Editing a minibinder against an RsbRD domain protein

The target was a bacterial protein annotated as containing an RsbT co-antagonist RsbRD N-terminal domain. Its binding site was mostly helical, combining nonpolar side chains with charged and polar ones, and included a short loop.

Target sequence: MNIDAILSEKKDEITKRWIQVVLATYESPAFLGLQKDRFANPIGYTVTDGLGRLLTVLLSGDDLAAAANPLEEIIKIRAVQDFAPSMALSFVFDLKRVVREVLTRAKVDSAVLAGMADFDARVDALMLMAFDLYMASRERLFQVRINELKNGNYILTDKSHCPSAMLRKKLNESAEHHDNLHSST

The starting binder had two helices and 65 residues: MTEEEKKEKYEEFLRYVKGHTKGFKKALKKIIKNGGSEEELEELFENFEQEMRFLVLLFLIDIQE

Co-folded model of the target and the binder:
Amino acid sequence: MNIDAILSEKKDEITKRWIQVVLATYESPAFLGLQKDRFANPIGYTVTDGLGRLLTVLLSGDDLAAAANPLEEIIKIRAVQDFAPSMALSFVFDLKRVVREVLTRAKVDSAVLAGMADFDARVDALMLMAFDLYMASRERLFQVRINELKNGNYILTDKSHCPSAMLRKKLNESAEHHDNLHSST
Amino acid sequence: MTEEEKKEKYEEFLRYVKGHTKGFKKALKKIIKNGGSEEELEELFENFEQEMRFLVLLFLIDIQE
């Protein structure tokens, strides 16, 4: 059985493990979970659905342009989150490790594994696409930040101006006004 | 991006907000019913606030030209 047939046979196991790797990068994975309702858990749904769609394109021999939409959806989410750029993108390269772990557990012959070069090259091309999409998303986020500064709004891009932080600030200002005690900041 | 495309993104965003709020209410009911700790409640509220902020940012970057 050639490498392409084996990868197709193992697709569901590879997808499942890849999802686990990506969800493990989040601080509270229990709240993300593997969710079926895209609106109740958009992060978990987008990751789960998107990774499955990416692997389908990678294994199909189709032009990687077909991966652009699911890739962009995942990358946009990770770009607005508090990841270092390498951590936001590393999941693309993690697929190479995940695939090799699955094939090793299936005891695939090392001579058959030598056929992985084309798959690895497609993953590398996907990473270059991911880098471009990440940079575009970061640029748009920067423009959102610029607009917030111009309008005097800081709620979206500065956690110190979120509703709960602003309430604490107002409470501290009230305490300072009353008796000039110290306030926590 | 056309005005029709922006309207579609806004309506999709509103569906995400509605669904996320519904999921939050369901998770909150579960924690209360099961006698959940103050720490579990605090994590739920912090995650809800953080994820709502991400949903707004995702919408804004989608419509940002």

All structures and binding outcomes here were computed, not measured. Each variant was made from the best design up to that point, the parent, and compared with it.

1. The E51M+F54A+L55F variant was predicted to be a far weaker binder. In the parent's second helix, Glu51 had touched target Ile43, Phe54 had met target Ile43, Val80 and Gln81, and Leu55 had rested against target Pro42. The variant could not be placed reliably, and no single edit could be blamed.

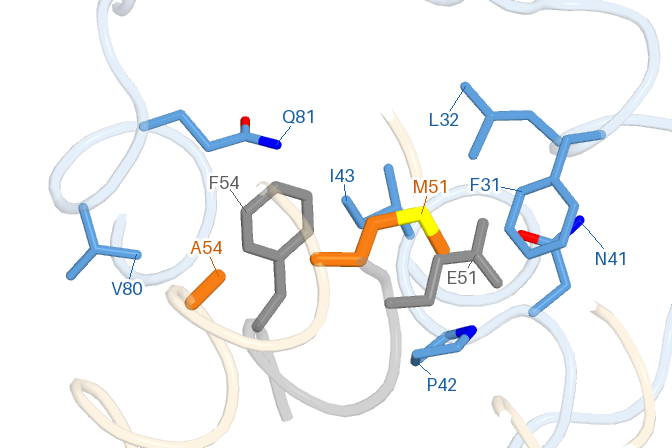
E51M and F54A near target Pro42, Ile43, Val80 and Gln81, with old side chains gray, new ones orange and target residues blue. In every panel, a dashed line is a polar contact in that particular model; a bond that most other predictions lack is treated as absent in the text.

2. Against the parent, V56N came out worse in predicted binding. Binder Val56 had leaned on target Leu156, whereas asparagine found no lasting partner. A polar amide was probably a poor match for that leucine.

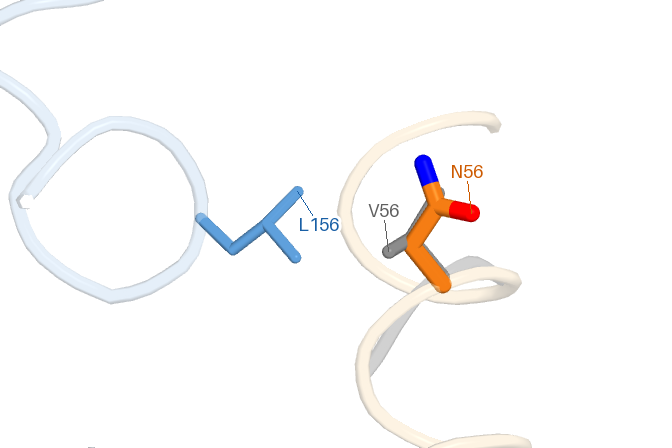
V56N beside target Leu156.

3. Checked in silico, F54E+L58I+I61E looked like a large downgrade, with no dependable pose. Binder Phe54 and Leu58 had shared target Val80, and Ile61 had lain against target Arg140 and Leu141. Putting carboxylates on this largely nonpolar face may have been costly, since burying a charge strips away its water.

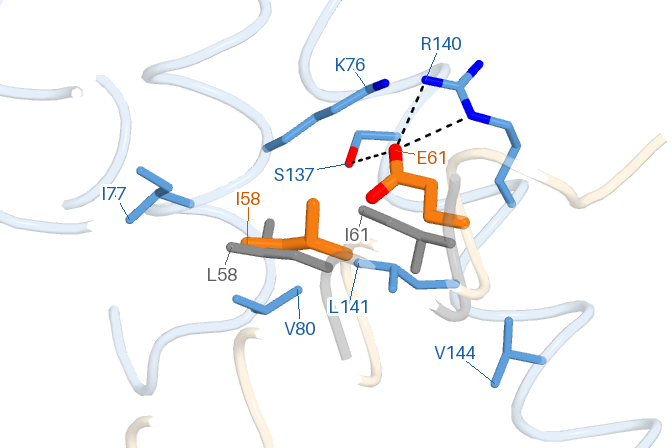
I61E and L58I near target Lys76, Ile77, Val80, Arg140 and Leu141.

4. After R53H+L58E+I61L, the binder was expected to hold on far more loosely, and its position was uncertain. Binder Arg53 had hydrogen-bonded to the backbone of target Leu156, while Leu58 had covered target Lys76, Ile77 and Val80. Glutamate might pair with the lysine but would suit the other two poorly.

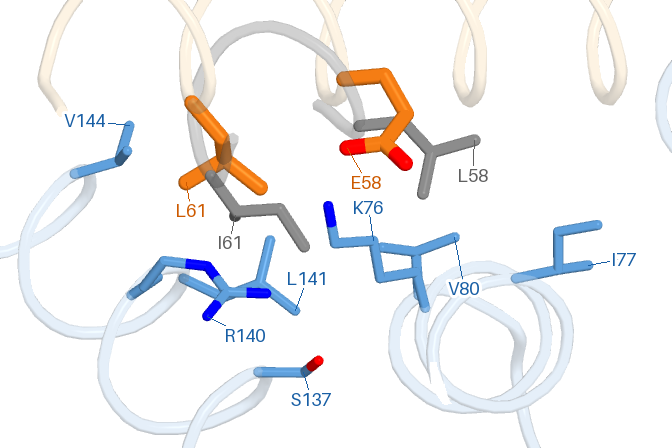
I61L and L58E near target Lys76, Ile77, Val80 and Leu141.

5. Here V56A+L57V+I61L lowered predicted binding sharply and left no trustworthy pose. All three second-helix positions stayed nonpolar, but two shrank, including Leu57, which had reached target Val80, Leu141 and Leu156. Hydrophobic character alone was apparently not enough.

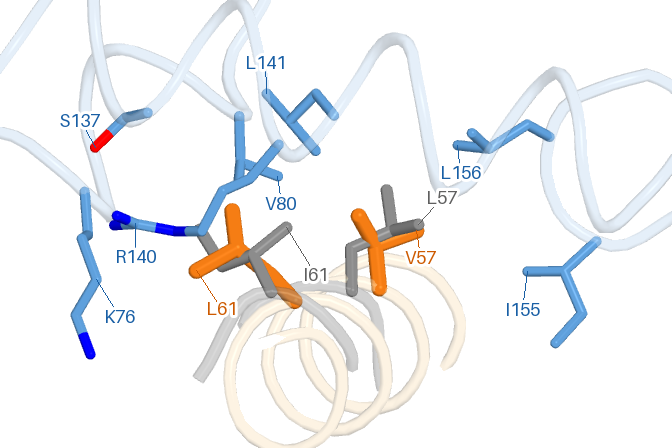
I61L and L57V near target Val80, Arg140, Leu141 and Leu156.

6. The G23F variant was predicted to be neither stronger nor weaker. In the first helix, the new ring settled against target Ala40, which glycine had only grazed. Binder Ile61 also gained target Val80, while Arg53 lost its packing against target Leu156. The parent was kept.

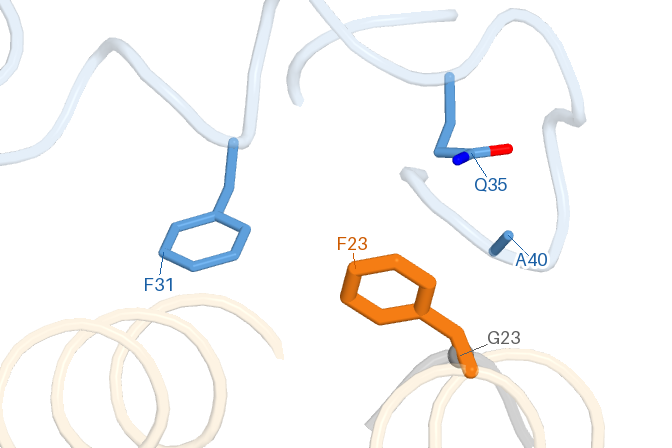
G23F near target Phe31, Gln35 and Ala40.

7. Compared with the parent, E49R+R53D+F54Y was computed to bind far worse. Binder Glu49 had touched target Cys162 and hydrogen-bonded to Ser164. The edits reversed its charge and that of Arg53, and added a hydroxyl at 54. With no reliable pose, the cause remained open.

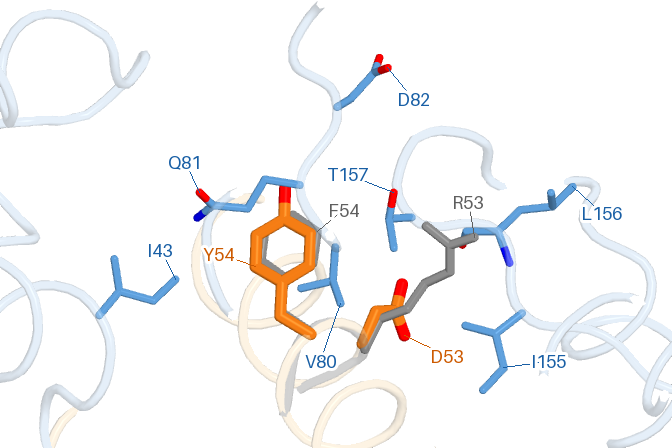
F54Y and R53D near target Ile43, Val80, Gln81 and Leu156.

8. In silico, G19Q+R53M+L60E looked like a steep downgrade, without a credible pose. Binder Gly19 had lain close to target Phe39 and Ala40, and Leu60 against target Val144. Crowding at 19, loss of the Arg53 hydrogen bond or the new acid at 60 could each have contributed.

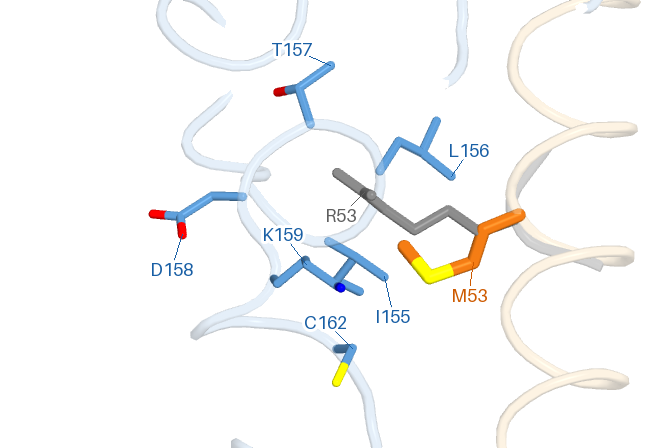
R53M, laid onto the parent's pose, near target Ile155, Leu156 and Cys162.

9. After F45I+L60K+Q64V, the binder was predicted to hold on more tightly, and this variant became the parent. Lys60 kept the contact with target Val144 and added a salt bridge to target Glu148, a natural use of lysine's hydrocarbon stem and charged tip. Val64, in the binder's tail, gave up a hydrogen bond to target Asn147 but added Val144 to its contacts with Arg140 and Gln143. The backbone of binder Asp62 gained a hydrogen bond to target Arg140.

Position 45 had no consistent target partner before or after, and binder residues 53, 56 and 57 stopped packing against target Leu156. This comparison could not divide the credit among the edits.

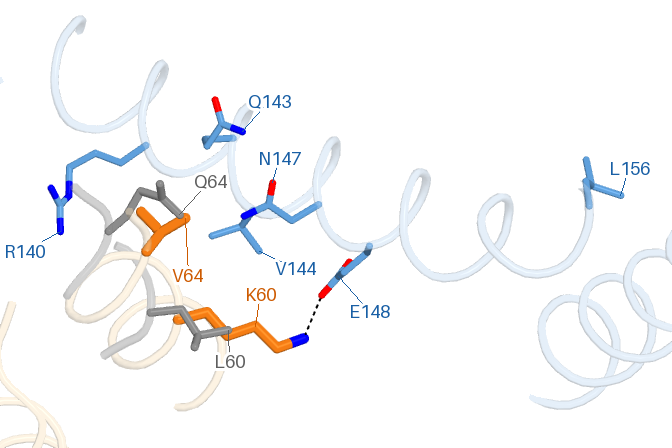
Q64V and L60K near target Arg140, Gln143, Val144, Asn147 and Glu148.

10. Here Y16L+K26S+E51S kept predicted binding steady, so the parent stayed. Binder Tyr16 had hydrogen-bonded to target Arg38 and touched Arg38, Phe39 and Pro42, while leucine retained only Phe39. Ser51 merely brushed target Ile43, position 26 stayed out of contact, and binder His20 gained target Pro42. The lost contacts seemed dispensable or compensated.

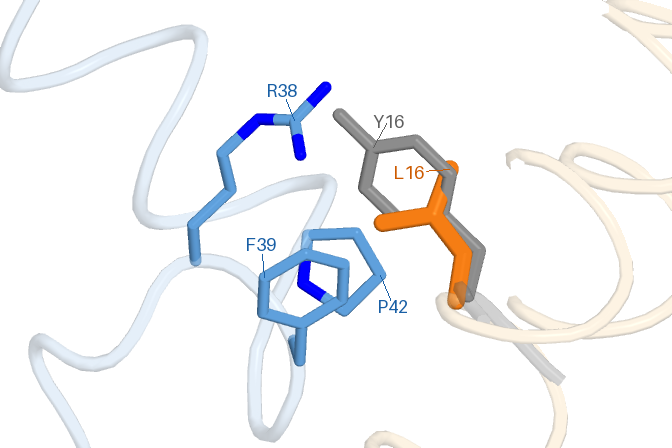
Y16L near target Arg38, Phe39 and Pro42.

11. The V64Q variant was the weaker binder in the prediction. The restored glutamine touched target Gln143 and Val144 but lost Arg140. The backbones of binder Ile61 and Asp62 also lost their hydrogen bonds to that arginine, and Ile61 left target Lys76. This reversal isolated a benefit of valine, which perhaps seated the end of the helix against Arg140.

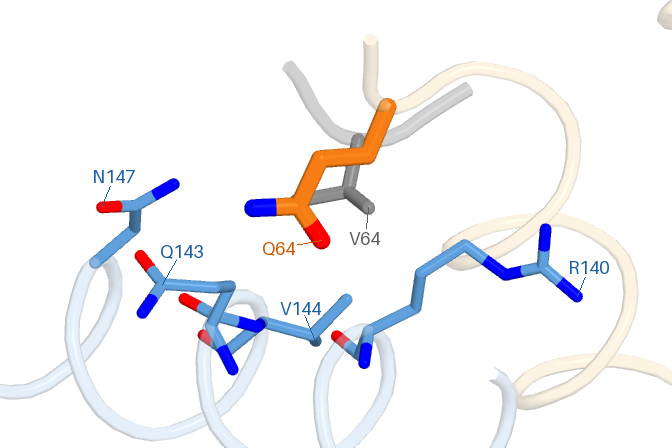
V64Q near target Arg140, Gln143, Val144 and Asn147.

12. Set against the parent, L57F was far worse in modelled binding. Binder Leu57 had touched target Val80, and phenylalanine reached Leu141 as well. The contacts did not explain the drop, though a rigid ring may have fitted poorly.

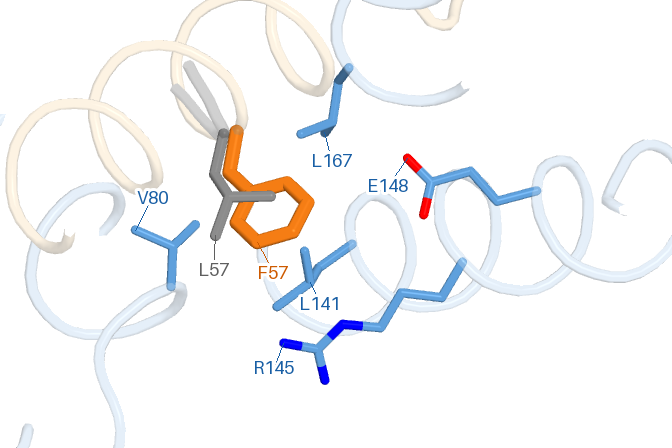
L57F near target Val80, Leu141 and Arg145.

13. Checked computationally, L57W looked like a downgrade. Tryptophan extended beyond target Val80 to Leu141, Val144 and Arg145, yet touching more did not help. Since this larger ring cost less than phenylalanine, size alone could not explain the preference for leucine.

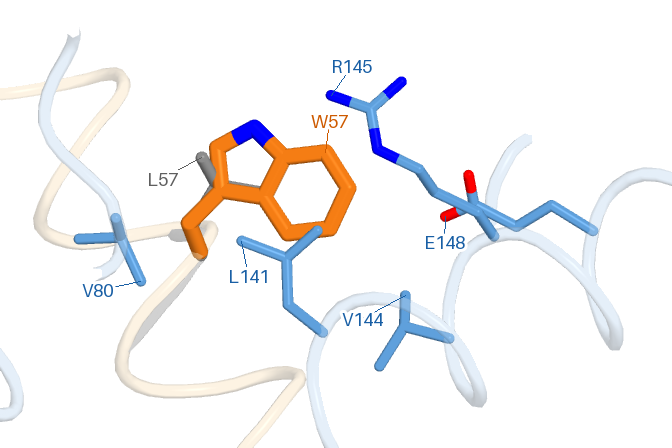
L57W near target Val80, Leu141, Val144 and Arg145.

14. After H20M+E43M+L57Y, the expected grip was far looser. Binder Met20 kept the main-chain hydrogen bond to target Phe39 but replaced histidine's bond to the Ala40 backbone with packing against Ala40 and Pro42. Met43 skimmed target Ser28, and Tyr57 added target Leu141.

The binder shifted, drawing Glu51 toward target residues 41 to 43 while Phe54, Leu55 and Leu58 lost target Gln81, Pro42 and Ile77, respectively. The ring at 57 was a plausible culprit, but was not tested alone.

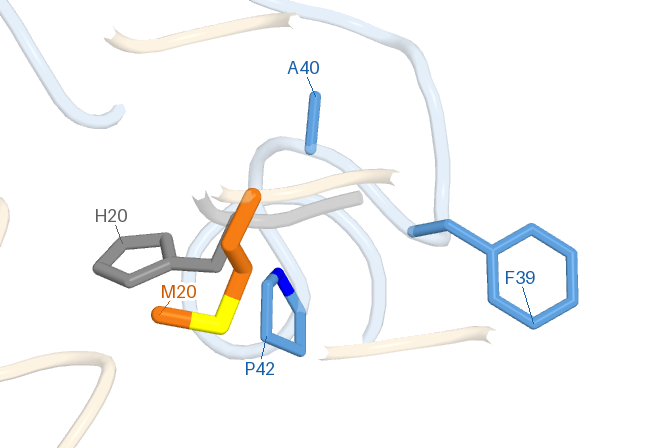
H20M near target Phe39, Ala40 and Pro42.

15. Here G19M lowered predicted binding. Where glycine had lightly touched target Phe39 and Ala40, methionine pressed against Arg38 and Phe39, and the binder moved. Its Arg15 and Tyr16 lost target Phe39 and its Glu51 lost target Ile43, although His20 and Leu55 found new contacts. There was probably little room for a long side chain.

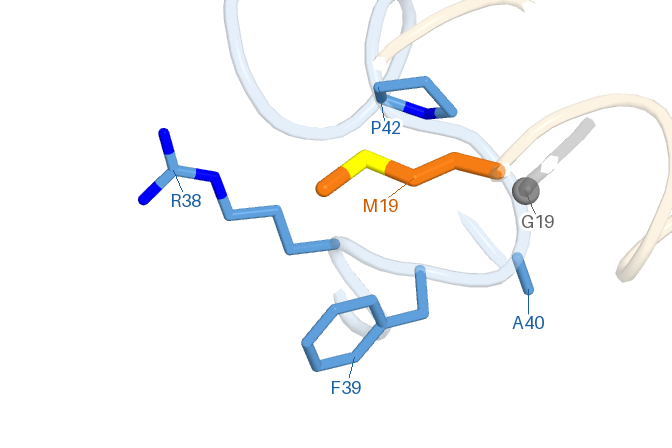
G19M near target Arg38, Phe39, Ala40 and Pro42.

16. The F54I variant was predicted to be the stronger binder and became the parent. Phenylalanine had contacted target Val80 and Gln81, while isoleucine contacted Ile43 and Gln81. A compact, branched side chain may have fitted this patch better. Alanine, glutamate and tyrosine had appeared here only alongside other edits, so their own effects remained unknown.

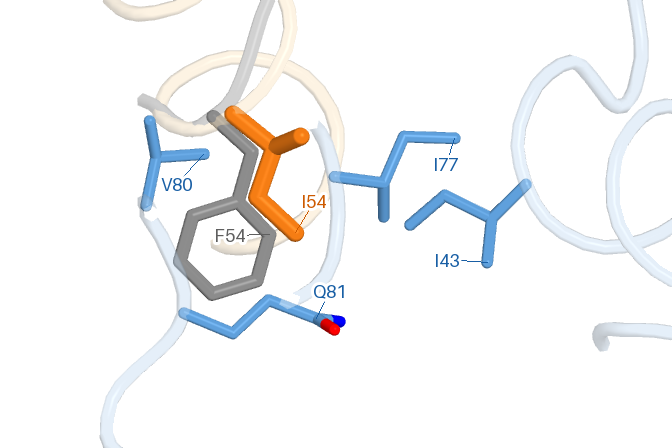
F54I near target Ile43, Ile77, Val80 and Gln81.

17. Relative to the parent, Y16E+Q50E+E51S was better in predicted binding and was carried forward. Glu16 gave up tyrosine's contacts with target Arg38, Phe39 and Pro42, position 50 still had no regular partner, and Ser51 only brushed target Asn41 and Ile43.

Binder Ile54 gained target Val80, Arg15 left target Phe39, and His20 exchanged its earlier hydrogen bonds for one from its side chain to the Phe39 backbone. Smaller side chains may have let the second helix settle, but the contacts gave no clear explanation and no edit was isolated.

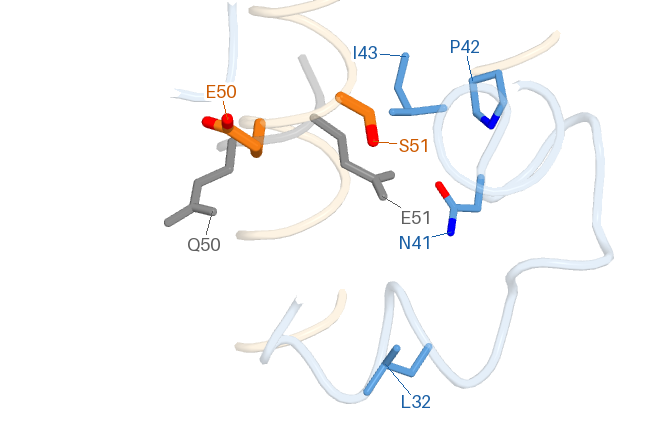
E51S and Q50E near target Asn41, Pro42 and Ile43.

That variant was the best overall, carrying Y16E+F45I+Q50E+E51S+F54I+L60K+Q64V. It had a confidently modelled interface and was predicted to bind far better than the start.

Final sequence: MTEEEKKEKYEEFLREVKGHTKGFKKALKKIIKNGGSEEELEELIENFEESMRILVLLFKIDIVE

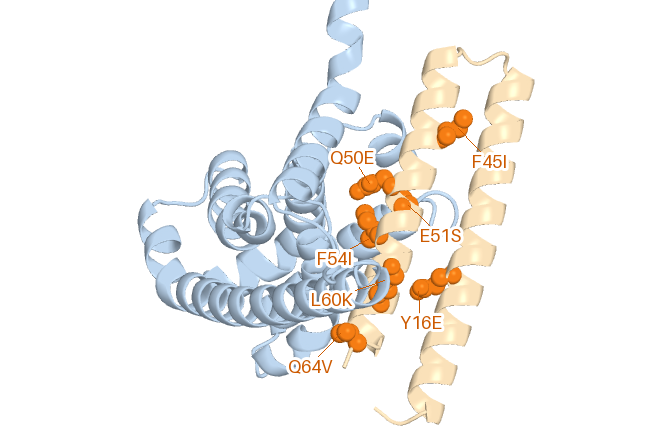
The final complex, with the target pale blue, the binder pale orange and side chains that differ from the start as orange spheres.

For this target, the predictions favored an aliphatic face on the binder's second helix: Ile54, Leu55, Leu57, Leu58 and Ile61, covering target Ile43, Ile77, Val80 and Leu141. Single edits supported isoleucine at 54, leucine at 57 and, in the tail, valine at 64 against target Arg140, Gln143 and Val144. The favored design bordered that face with complementary charges, Lys60 to target Glu148 and Asp62 to target Lys76, and offered backbone hydrogen bonds to target Arg140. Binder His20 held the target's loop at Phe39, while Glu43 and Asn47 met target residues 29 to 31.

The predictions disfavored aromatic rings at 57, methionine in place of Gly19, asparagine at 56 and glutamine at 64. Acids at 54, 58 or 61 were also suspect, though seen only in combinations. Well-fitted side chains appeared to matter more than additional contacts.